# Shaping a minibinder against MG029

The target, uncharacterized protein MG029 from Mycoplasma genitalium: MKKILVIVYPEMNDVEYTNVMVVFSFIKTIQTTCYHHSLKKITASNGVVEVNNIVNTINLSEFDAVYIPGGIGATKHLDKDEKLLKTINYFKVNNLYLFAICDTPNVLFKHGIITKDEIYSSFPNPNLVMSENRSTAKVTVANKLITARSAGCALEFATVIVCTFLKDNTLNELVHKRLFGSEIKD

The starting 79-residue binder: MSEDEIKRQVAEKVLRDNGWNVDEGKMEVTQTAENRYIVKALPKEKDELKPFGADYLIIGVKVENNEVKIKYIELREDD

The site has two parts. The binder's fourth strand pairs with a target strand at V139 and V141, while binder F52 rests against target helices around T159, V160 and N172. Below, residues numbered above 100 are the target's, and the rest are the binder's. All structures and outcomes are computed predictions, not laboratory measurements.

## D to S at position 47

Loop residue D47 has no lasting target contact. Would this variant outcompete the starting design?

Yes, it is predicted to, and it becomes the current lead. S47 has no steady partner either, but G53 gains a backbone hydrogen bond to K138 and E77 a salt bridge to R149, suggesting an indirect effect.

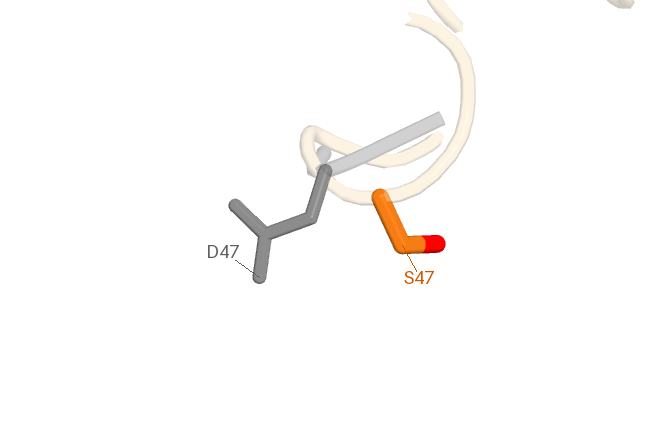
D to S at position 47, with old side chain gray and new orange; target residues, blue in other close-ups, are too distant to appear. Here and below, any dashes link polar atoms that lie close in one sampled model; the description keeps to bonds found in a majority of the models.

## S to P at position 2, E to K at 45, P to R at 51, Y to T at 72

P51 touches N172, Y72 touches I119 and A142, and the others lack steady partners. Tighter or looser binding?

Far looser, by prediction. K45 and R51 form salt bridges with D186 and E173 respectively, and T72 keeps tyrosine's partners. These contacts do not explain the loss.

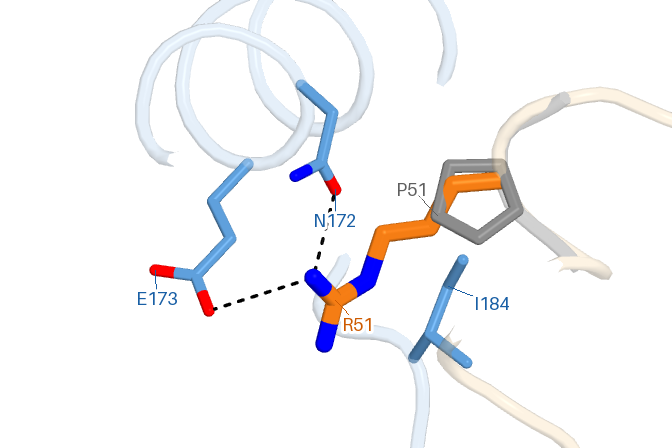
P to R at position 51, with target N172, E173 and I184.

## E to L at position 48, A to T at 54, Y to T at 72

Only Y72 has steady partners, I119 and A142. How do these mutations alter recognition of the target?

Predicted recognition improves, and all three carry forward. The binder shifts, with L48 lying against N172, E173, H176 and I184, and T54 hydrogen bonding to K138 and E156. Leucine may suit this surface better than a negative charge near E173, though no mutation is tested alone.

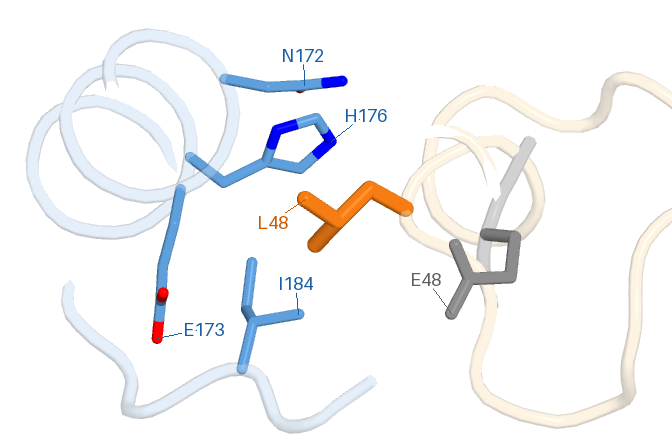
E to L at position 48, the old binder overlaid on the new pose, with target N172, E173, H176 and I184.

## W to F at position 20, K to H at 46, P to R at 51, G to R at 60

W20 touches V160, K46 grazes K185 and D186, P51 now meets H176 and F180, and G60 has no partner. Would this variant outcompete the current lead?

Yes, narrowly, in the prediction, and it takes over. F20 keeps V160, H46 rests on K185, R51 hydrogen bonds to H176 while touching F180, and R60 reaches I119. Several small gains may add up.

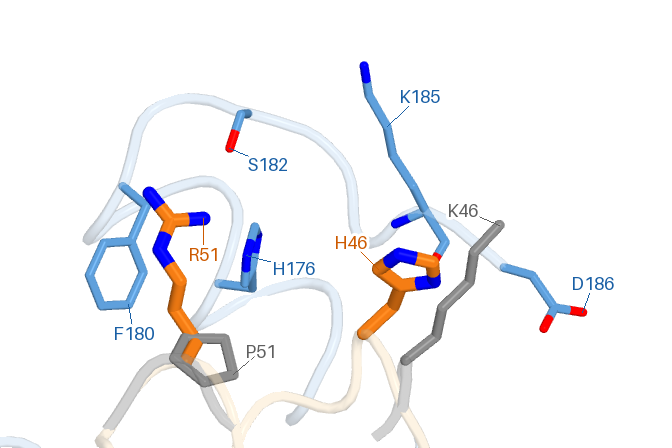
P to R at position 51 and K to H at 46, with target H176, F180 and K185.

## R to N at position 51

In the second helix, R51 engages H176 and F180. Tighter or looser binding?

Neither, really, as modelled, so arginine stays. N51 leans on H176 without the hydrogen bond, which therefore seems dispensable.

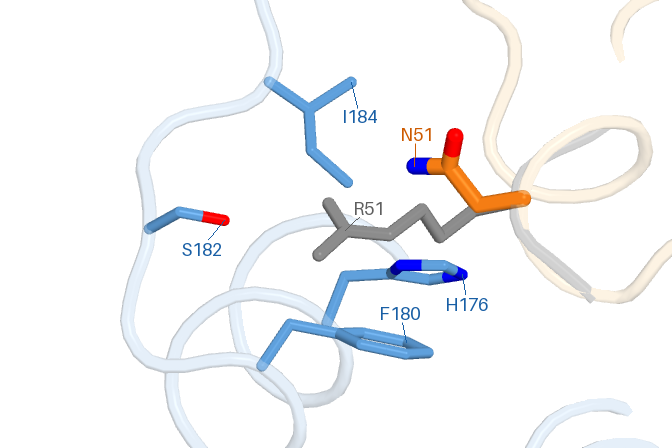
R to N at position 51, with target H176 and F180.

## F to V at position 20, T to Y at 72, L to F at 75, R to H at 76

F20 touches V160, T72 meets I119 and A142, L75 lies on V139 and E156, and R76 hydrogen bonds to S135 and T136. Would this variant outcompete the current lead?

Plausibly not; they are predicted to be evenly matched. V20 releases V160 and H76 loses both hydrogen bonds, but the larger F75 reaches V160, perhaps compensating.

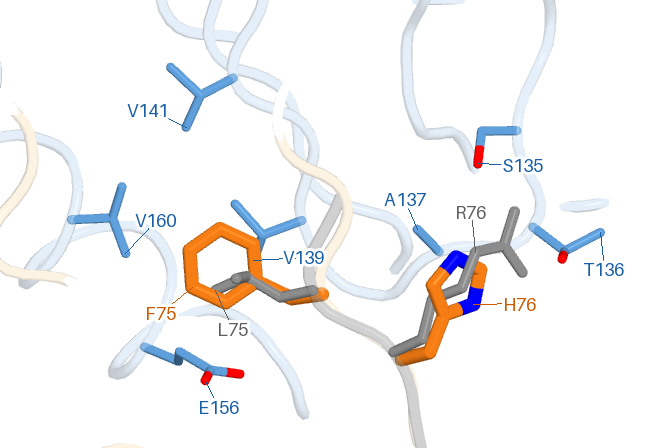
L to F at position 75 and R to H at 76, with target S135, T136, V139 and V160.

## D to H at position 17

In the first helix, D17 only brushes C163, T164 and K167. How does recognition change?

Computed recognition is unchanged. H17 is just as peripheral, which probably explains why removing the charge matters little.

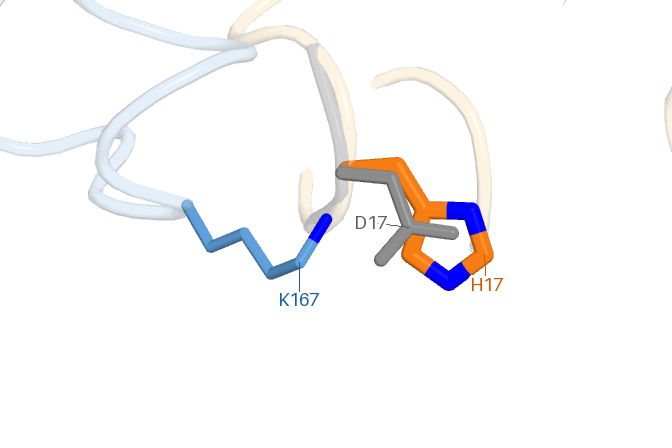
D to H at position 17, with target K167.

## H to Q at position 46, K to D at 71, I to Q at 73, R to L at 76

H46 touches K185, K71 skims V141 to N143, I73 pairs its backbone with V141, and R76 bonds to S135 and T136. Tighter or looser binding?

Looser, by prediction. Q73 preserves the pairing and D71 stays marginal, but Q46 loses K185 and L76 loses both bonds. Other trials tolerate similar losses, so the charge reversal at 71 or the polar side chain at 73 may contribute.

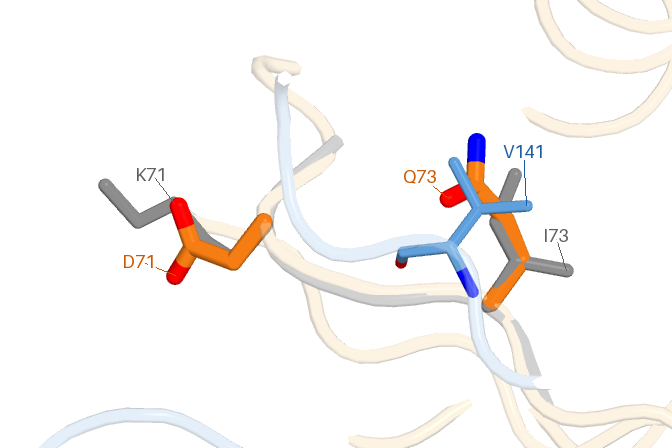
I to Q at position 73 and K to D at 71, with target V141.

## H to N at position 46, T to V at 54, R to G at 60

H46 meets K185, T54 bonds to K138 and E156, and R60 touches I119. What happens to recognition?

Modelled recognition holds level. All these contacts fade or vanish, including the bonds at 54, where valine lacks threonine's hydroxyl. None appears essential.

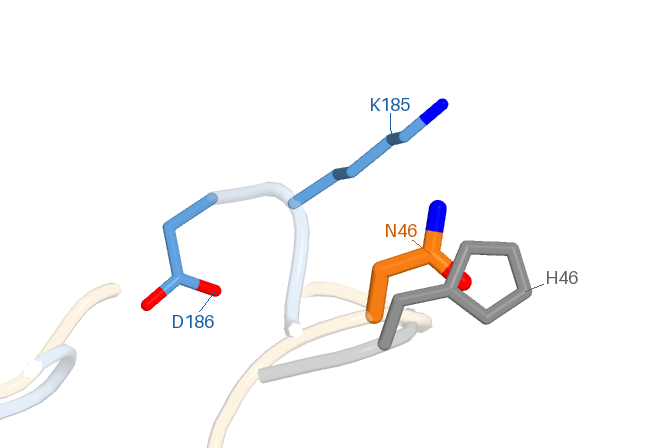
H to N at position 46, with target K185 and D186.

## H to Y at position 46, T to N at 72, E to L at 74

H46 touches K185, T72 meets I119 and A142, and E74 bonds to S135 beside A137. Would this variant outcompete the current lead?

Probably not; the predictions are about equal. Y46 and N72 keep the same partners, while L74 exchanges the hydrogen bond for nonpolar contact with I119, possibly an even trade.

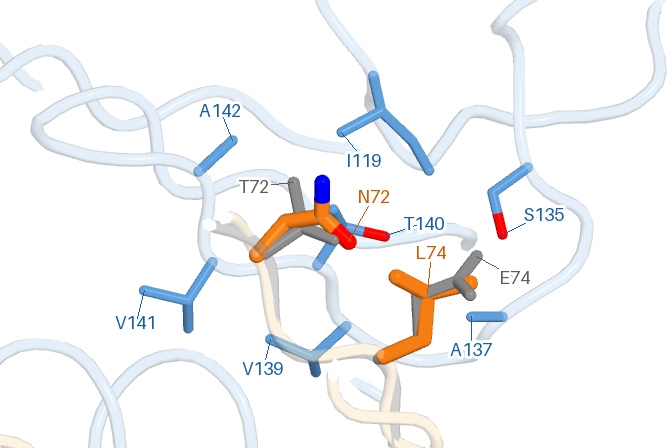
E to L at position 74 and T to N at 72, with target I119, S135, A137 and A142.

## D to H at position 17, R to V at 51, T to Y at 54, K to Y at 71

D17 and K71 are peripheral, R51 engages H176 and F180, and T54 bonds to K138 and E156. Tighter or looser binding?

Much looser, as computed. V51 touches both partners without a hydrogen bond, and Y54 makes only a backbone bond to E156. Since valine is tolerated at 54, the ring's bulk is a plausible but unproven cause.

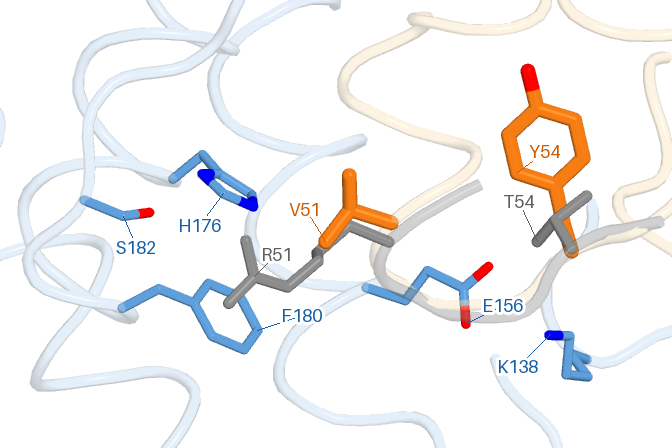
R to V at position 51 and T to Y at 54, with target K138, E156, H176 and F180.

## L to F at position 75

L75 pairs its backbone with K138 and V139 and lies against V139 and E156. How does this mutation alter recognition?

Predicted recognition stays the same. F75 keeps the pairing and trades E156 for V160, suggesting room for either hydrophobic side chain.

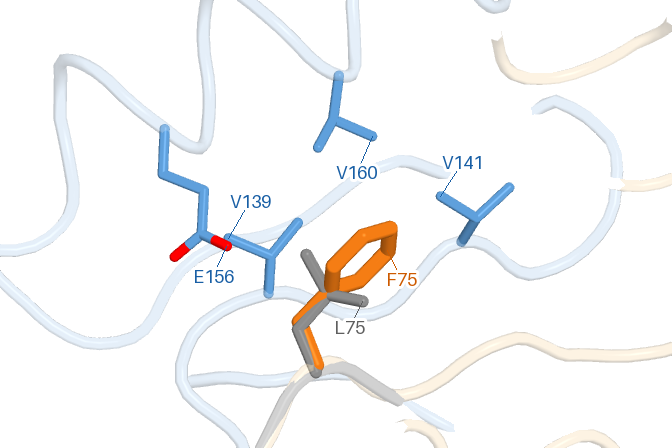
L to F at position 75, with target V139, V141, E156 and V160.

## N to H at position 18, G to D at 53, I to V at 73

N18 hydrogen bonds to T164, G53 grazes K138, and I73 pairs with V141. Would this variant outcompete the current lead?

Plausibly not; they are modelled as a near tie. Each replacement keeps its predecessor's contact, which likely explains the result.

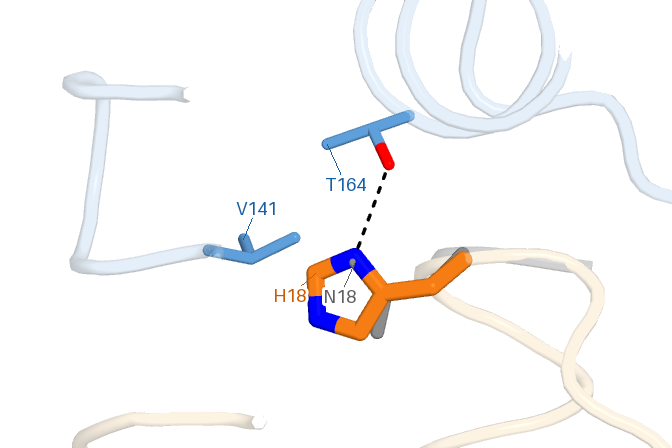
N to H at position 18, with target V141 and T164.

## T to H at position 54, T to Y at 72, L to H at 75, R to H at 76

T54 bonds to K138 and E156, and R76 to S135 and T136. T72 touches I119 and A142, and L75 touches V139 and E156. Tighter or looser binding?

Far looser, in the prediction. H54 has no steady partner, H75 loses E156, and D55 approaches both K138 and the like-charged E156. Y72 and H76 are tolerated in an earlier trial, so suspicion falls on bulk at 54 or polarity at 75.

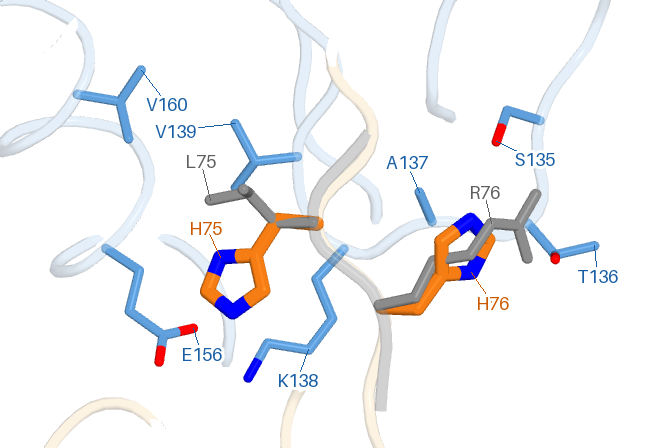
L to H at position 75 and R to H at 76, with target A137, K138, V139 and E156.

## D to L at position 17

D17 skims C163, T164 and K167. How does leucine alter recognition?

Computed recognition is unchanged. L17 merely brushes C163 and T164, apparently too lightly for its hydrophobicity to help.

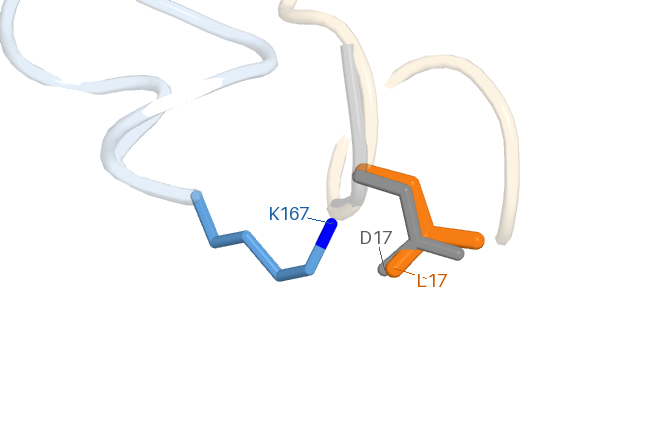
D to L at position 17, with target K167.

## What MG029 wants from a binder

The best design, predicted to bind far better than the start, comes from the fourth trial: MSEDEIKRQVAEKVLRDNGFNVDEGKMEVTQTAENRYIVKALPKEHSLLKRFGTDYLIIRVKVENNEVKIKTIELREDD

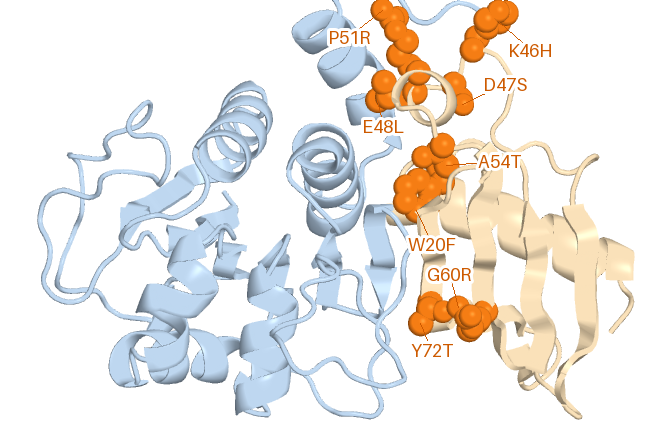
The final complex, target pale blue and binder pale orange, with changed side chains as orange spheres.

The predictions favor a binder that holds both parts of the site. Positions 73 and 75 pair their backbones with the target strand, with isoleucine or valine at 73 and leucine or phenylalanine at 75. On the target helices, hydrophobic side chains appear central: L48 covers N172, H176 and F180, while F52, never varied, nestles among L155, E156, T159, L179 and F180.

The predictions also favor serine over aspartate at 47 and a small residue at 54, while positions 17, 46 and 72 accept varied chemistry. Rings at 54, histidine at 75, and aspartate at 71 with glutamine at 73 look best avoided, although each appears only alongside other mutations.